A proline juts from a loop of the target, and both chains of the starting antibody rest against it. The target is a gamma-butyrobetaine hydroxylase-like N-terminal domain-containing protein from Planctomycetota, and the binder is an antibody Fv. No binding measurements enter this account; every structure and outcome is predicted.

Target sequence: MNTNTPKVITKSDPARISIAWADGQSSSYSAAELRRICPCAHCVDELTGRKLLDPKTVPQDLLHRQVRLVGRYALRIEFSDGHQTGLYQFDFLRSHAPVDSAPTSGGTSQDQ

Starting design: VH: QVQLVQSGAEVKKPGASVKVSCKASGYNFTSYSIHWVRQAPGQGLEYMGWILTSSNITNYAQKFQGRVTMTRDTSISTVYMEVRRLRSDDTAVYYCATLHFFNFVWGQGTLVTVSS VL: DIVMTQSPSSLSASVGDRVTITCRASQNIENDLHWYQHEPGKAPKLLIYAASRLDGGVTSRFSGSGSGTDFTLTISTLQPEDFATYYCLQADPYTKTFGGGTKVDIK

Numbering runs sequentially along each chain. Antibody residues are marked heavy or light, and unmarked residues, such as that proline, P14, belong to the target. The site spans the K11 to A15 loop, the Q60 to H64 loop and neighbouring strands. Each round alters the baseline, the best design so far, which at first is the starting design.

How would heavy L52G change engagement with the target, given that this CDR-H2 leucine packs against D61? It greatly weakens predicted engagement. No reliable pose emerges, perhaps because glycine removes the packing side chain and loosens the loop.

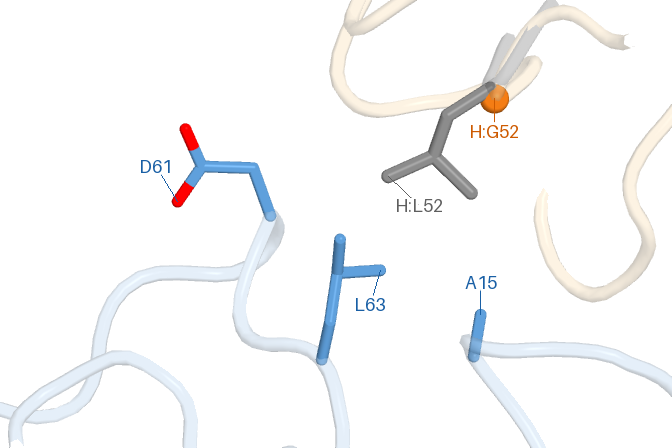
Heavy L52G near target A15, D61 and L63, with the old side chain gray, the new one orange and target residues blue. Dashes in these pictures mark polar contacts in a single prediction; only those that persist from model to model count as bonds in the text.

Does binding rise after heavy S33T/S54D with light K96R? Heavy S33 hydrogen-bonds to D13, heavy S54 grazes Q60 and D61, and light K96 lies against S12 and bonds to its backbone. No, predicted binding falls sharply, and the complex cannot be placed with confidence. An aspartate near D61 could be repelled, or arginine could crowd S12, but this round cannot separate the causes.

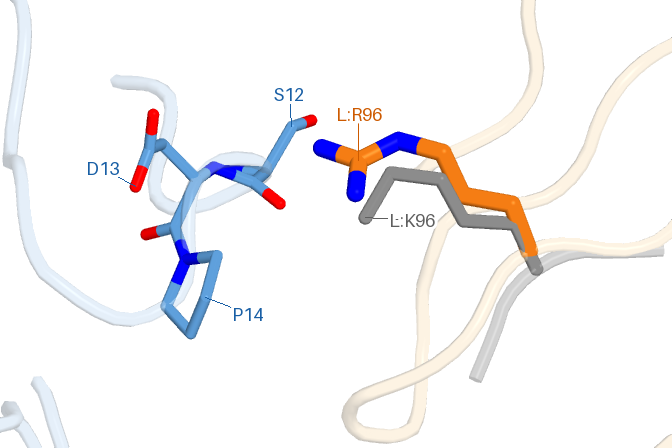
Light K96R laid onto the earlier design's pose, beside target S12, D13 and P14.

Is heavy L99F/F101T bad news for binding? In CDR-H3, heavy L99 touches S12 and D13, while heavy F101 covers S18 and S26 to S28. No, the prediction is about neutral. The new phenylalanine touches only S12, and the threonine hardly reaches the strands. The pose shifts, bringing heavy S33 against P14 and light Y94 against H64, which may offset the losses.

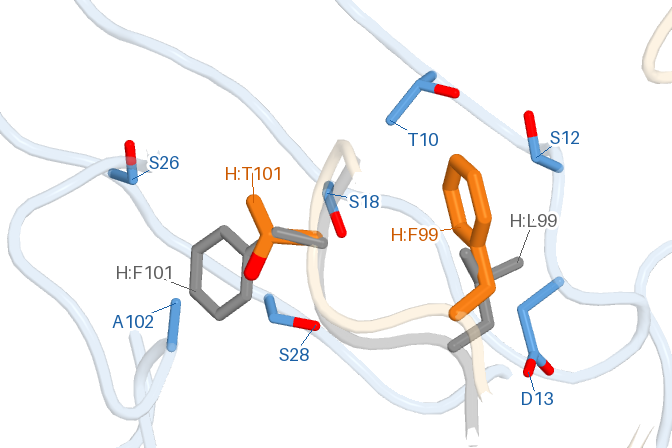
Heavy L99F/F101T with target T10, S12, D13, S18, S26 and S28.

What would heavy S33W with light A91S do to engagement? The serine bonds to D13, and the CDR-L3 alanine bonds through its backbone to S12. Predicted engagement weakens severely, with no trustworthy pose. Tryptophan is probably too bulky this close to the target loop, though the light substitution may contribute.

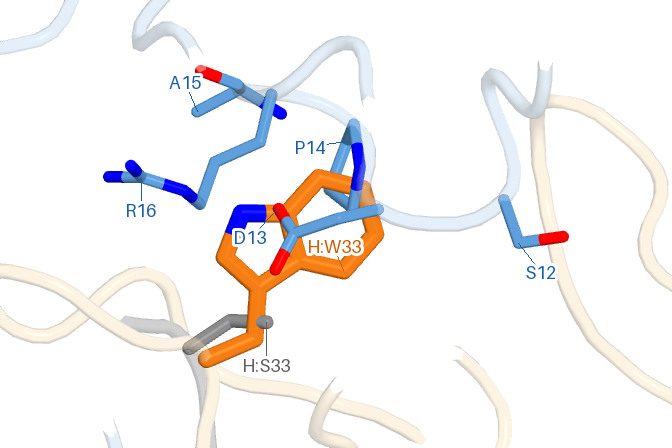
Heavy S33W laid onto the earlier design's pose, beside target S12 to R16.

Does binding improve with heavy W50M/L52Y, which replaces the tryptophan on P14 and the leucine on D61? No, predicted binding drops steeply, and the pose is again uncertain. Aromatic rings stack well on proline, so methionine may be a poor replacement, and tyrosine may not fit the leucine's space.

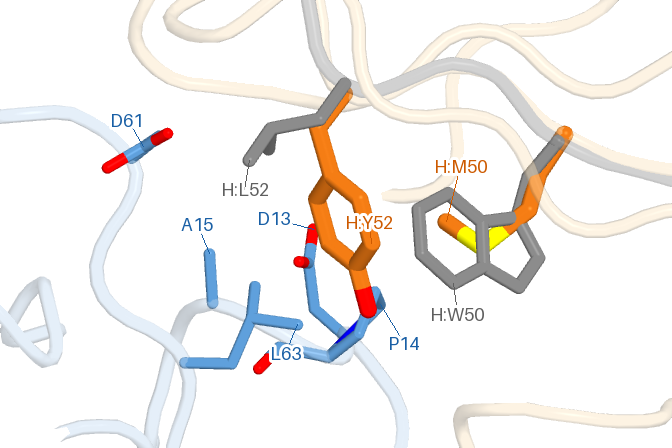
Heavy W50M/L52Y laid onto the earlier design's pose, near target P14, A15, D61 and L63.

Does heavy S31D/S54N spell trouble? Heavy S31 in CDR-H1 makes a backbone hydrogen bond to R16, and heavy S54 only brushes Q60 and D61. No, predicted binding rises, and both substitutions enter the baseline. Heavy D31 keeps the backbone bond, while heavy N54 bonds to the Q60 backbone and packs against D61. The longer, neutral amide plausibly suits this acidic loop, and the aspartate may complement the charge of R16, though neither is tested alone.

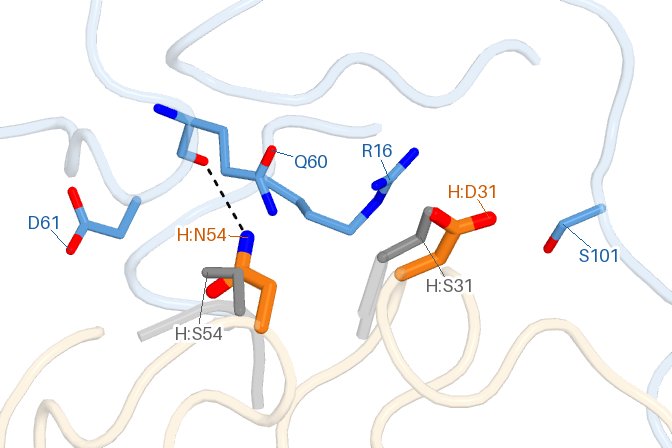
Heavy S31D/S54N with target R16, Q60 and D61.

How would light R53H affect engagement? In the baseline, this CDR-L2 arginine lies against K7 and V8 and bonds to the K7 backbone. Predicted engagement strengthens, and the histidine is carried forward. It still touches both residues, although the hydrogen bond goes and heavy F102 loses contact with S18. A mostly neutral ring probably makes a better neighbour for lysine than another positive charge does.

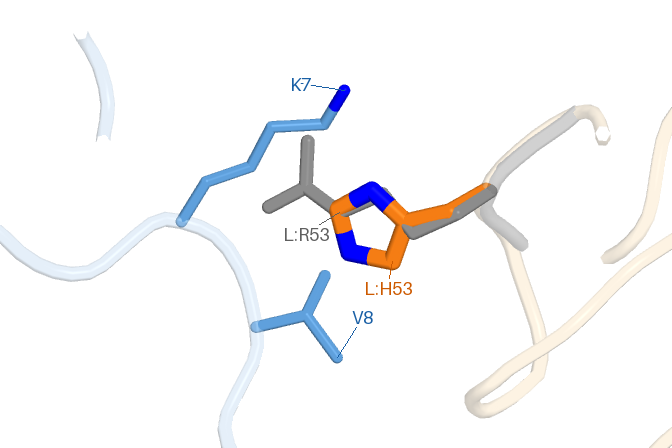
Light R53H beside target K7 and V8.

Does binding rise after heavy L52H/I57R/F102N? Heavy L52 now touches D61 and L63, heavy I57 touches D61, and heavy F102 covers V8, T10 and A20. No, it is predicted to fall. The histidine touches A15 and D61, and the arginine bonds to the D61 backbone and reaches L63. The asparagine, however, barely meets T10, and heavy N54 loses its hold on Q60 and D61. Uncovering the largely nonpolar strand patch is one plausible cost.

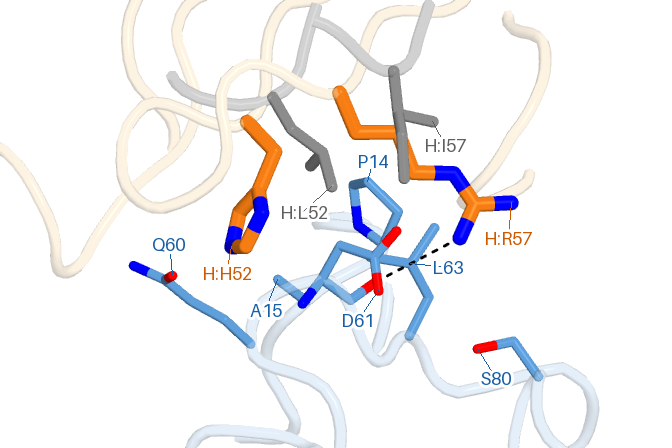
Heavy L52H/I57R near target A15, Q60, D61 and L63.

Is heavy Y32W with light D32S/Y94F bad news? Heavy Y32 rests on R16, light D32 has no lasting contact, and light Y94 packs on L63 and bonds to the H64 backbone. Yes, predicted binding suffers badly. The tryptophan spreads over D13, R16 and S28, and the serine grazes K11. The phenylalanine touches P14, L63 and R65 but makes no bond to H64. That missing bond may matter, as may packing lost at heavy N54, heavy F101 and light H53.

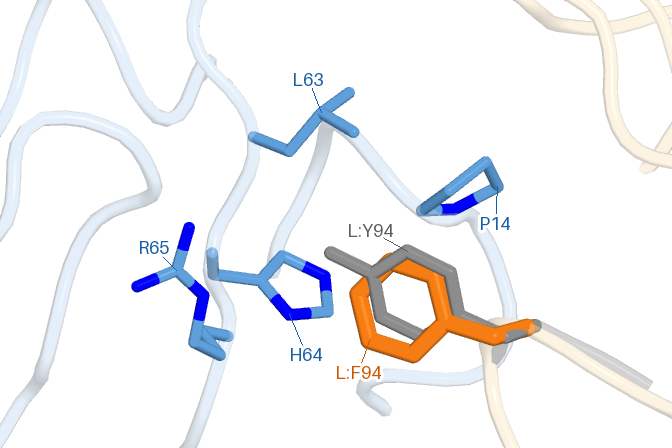
Light Y94F with target P14, L63, H64 and R65.

How would heavy S55W/I57Q change engagement, when both original residues lie against D61? It weakens in the prediction. The tryptophan touches Q60 and D61, but the glutamine only skims D61 and L63. Heavy L52 trades L63 for A15, and packing is lost at heavy N54 and light K96, suggesting that the pair disturbs its neighbours' fit.

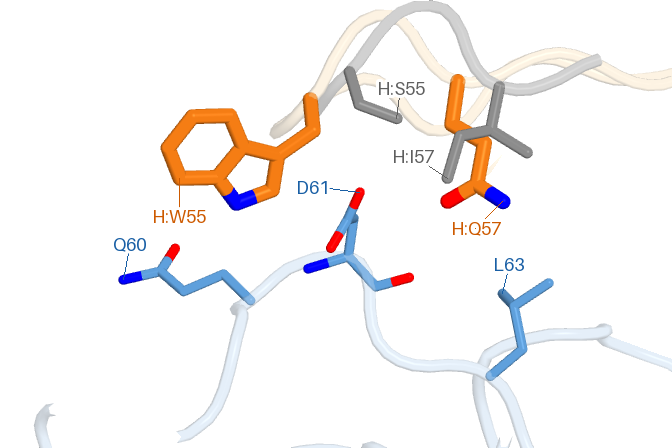
Heavy S55W/I57Q beside target Q60, D61 and L63.

Does binding increase after heavy I57R with light D32E/A91G? Heavy I57 packs on D61, light D32 in CDR-L1 has no stable partner, and light A91 bonds through its backbone to S12. Yes, predicted binding rises, and all three join the baseline. The arginine bonds to the D61 backbone and lies along L63, despite the like charge of R65 nearby. The glutamate bonds to T10 and the K11 backbone, the glycine keeps the S12 bond, and heavy S55 gains a bond to D61. Longer polar side chains seem to bridge gaps, but the credit belongs to the set, especially since heavy I57R also appeared in a losing combination.

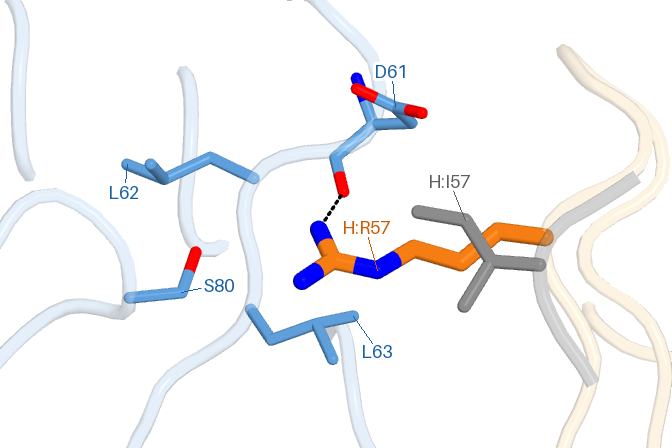
Heavy I57R beside target D61, L62 and L63.

Does heavy S33A/F101G/F102L hurt binding? The serine bonds to D13, heavy F101 covers S18, S26 to S28 and P103, and heavy F102 covers V8, T10 and A20. Yes, predicted binding suffers greatly. The alanine and glycine scarcely touch the target, and the leucine reaches only T10. Removing both rings probably leaves CDR-H3 with little grip on the strands.

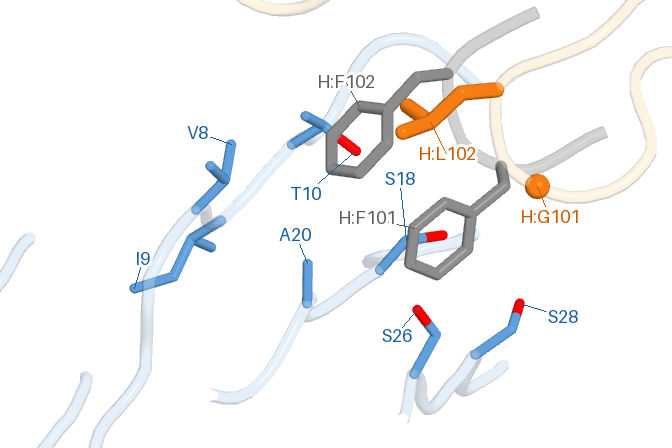
Heavy F101G/F102L with target V8, T10, S18, A20, S26 and S28.

What would heavy S33A/F102L with light D55A do to engagement? The heavy substitutions again replace the partners of D13 and of the V8, T10 and A20 patch, while light D55 has no persistent contact. Predicted engagement weakens. Heavy A33 grazes D13, light A55 stays clear of the target, and heavy L102 touches only T10. The leucine may be too small to span the patch.

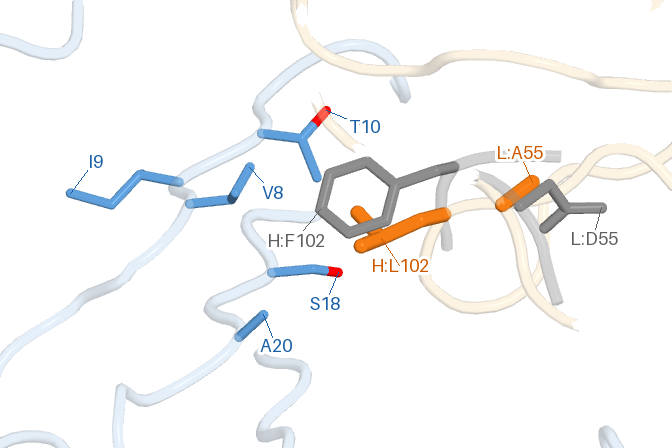
Heavy F102L and light D55A, with target V8, T10, S18 and A20.

Does binding rise when heavy S33A alone replaces the serine bonded to D13? No, predicted binding stays roughly flat. The alanine barely reaches D13, so that hydrogen bond appears dispensable. This points to the other substitutions in the previous two rounds.

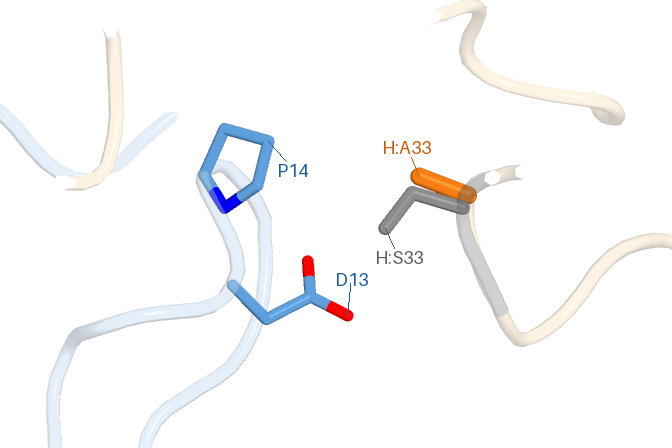
Heavy S33A beside target D13 and P14.

Is heavy S33A/F102L with light T95S bad news? Heavy S33 and F102 hold D13 and the strand patch as before, and light T95 makes no regular contact. Yes, predicted binding suffers. The alanine touches P14, the new serine finds no partner, and the leucine again misses V8 and A20. With heavy S33A neutral alone, heavy F102L is the likeliest shared cause, although it is never isolated.

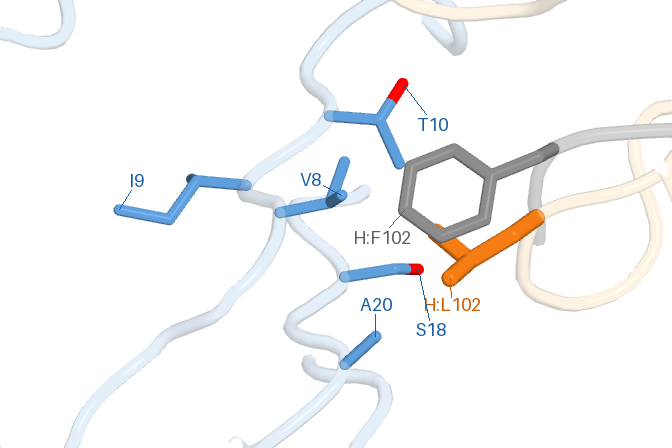
Heavy F102L with target V8, T10, S18 and A20.

How would heavy F101G alone change engagement, removing the ring over S18, S26 to S28 and P103? It leaves predicted engagement about unchanged, although glycine only brushes T10 and S18. A ring may gain little from this serine-rich surface. The steep fall with heavy S33A/F101G/F102L hints that it matters more once the neighbouring ring is gone.

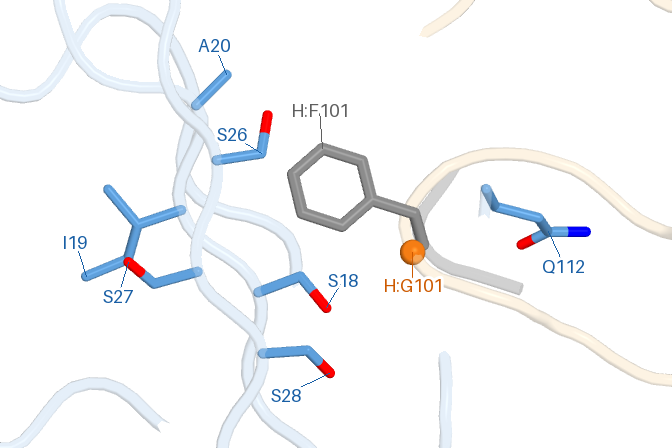
Heavy F101G near target S18, S26, S27 and S28.

Does binding rise after heavy S33T/S55N/F102Y? Heavy S33 bonds to D13, heavy S55 bonds to and packs against D61, and heavy F102 sits on V8, T10 and A20. No, predicted binding falls. The threonine keeps its bond, but the asparagine only packs on D61, and heavy N54 loses some of its contact with Q60 and D61. The tyrosine touches V8, T10 and S12 and bonds to the I9 backbone, leaving A20. Either the displaced ring or the loosened CDR-H2 could be responsible.

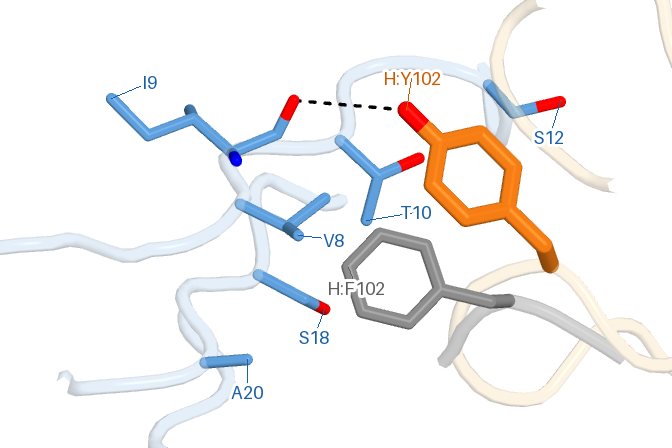
Heavy F102Y with target V8, I9, T10, S12 and A20.

The best design overall carries heavy S31D/S54N/I57R and light D32E/R53H/A91G. It is predicted to bind far better than the starting design, with a confidently modelled interface.

Final design: VH: QVQLVQSGAEVKKPGASVKVSCKASGYNFTDYSIHWVRQAPGQGLEYMGWILTNSNRTNYAQKFQGRVTMTRDTSISTVYMEVRRLRSDDTAVYYCATLHFFNFVWGQGTLVTVSS VL: DIVMTQSPSSLSASVGDRVTITCRASQNIENELHWYQHEPGKAPKLLIYAASHLDGGVTSRFSGSGSGTDFTLTISTLQPEDFATYYCLQGDPYTKTFGGGTKVDIK

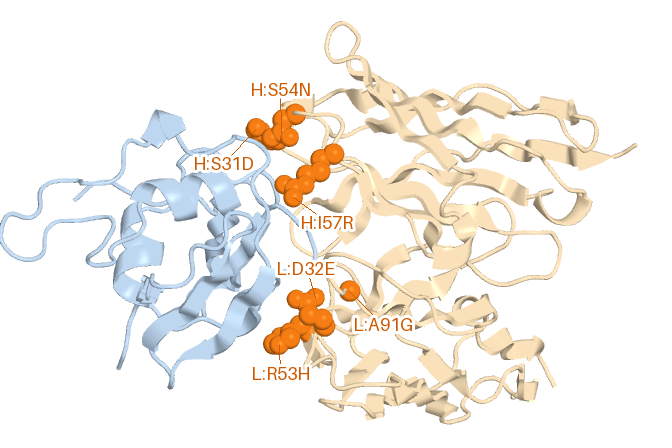
The final complex, with the target pale blue, the binder pale orange and side chains that differ from the start as orange spheres.

On the strands, the predictions favor phenylalanine at heavy 102, spanning V8, T10 and A20. Every combination that replaces it fares worse, whereas heavy 101 can lose its ring. Beside K7 and V8, they prefer histidine to arginine at light 53.

Around the P14 loop, they favor keeping heavy W50 on the proline, heavy Y32 on R16, light K96 on S12 and a small side chain at heavy 33, which need not form a hydrogen bond. The best design also places acids near the basic residues, with light E30 salt-bridged to K11, light E32 bonded to T10 and the K11 backbone, and heavy D31 beside R16.

Along the Q60 to H64 loop, they favor leucine at heavy 52, surrounded by hydrogen-bonding partners: heavy N54, heavy S55, heavy R57 and light Y94. Most of these preferences come from combined substitutions and remain tentative. The predictions argue against glycine at heavy 52 and, less certainly, against tryptophan at heavy 33 or 55, an acid at heavy 54, and shrinking both CDR-H3 phenylalanines together.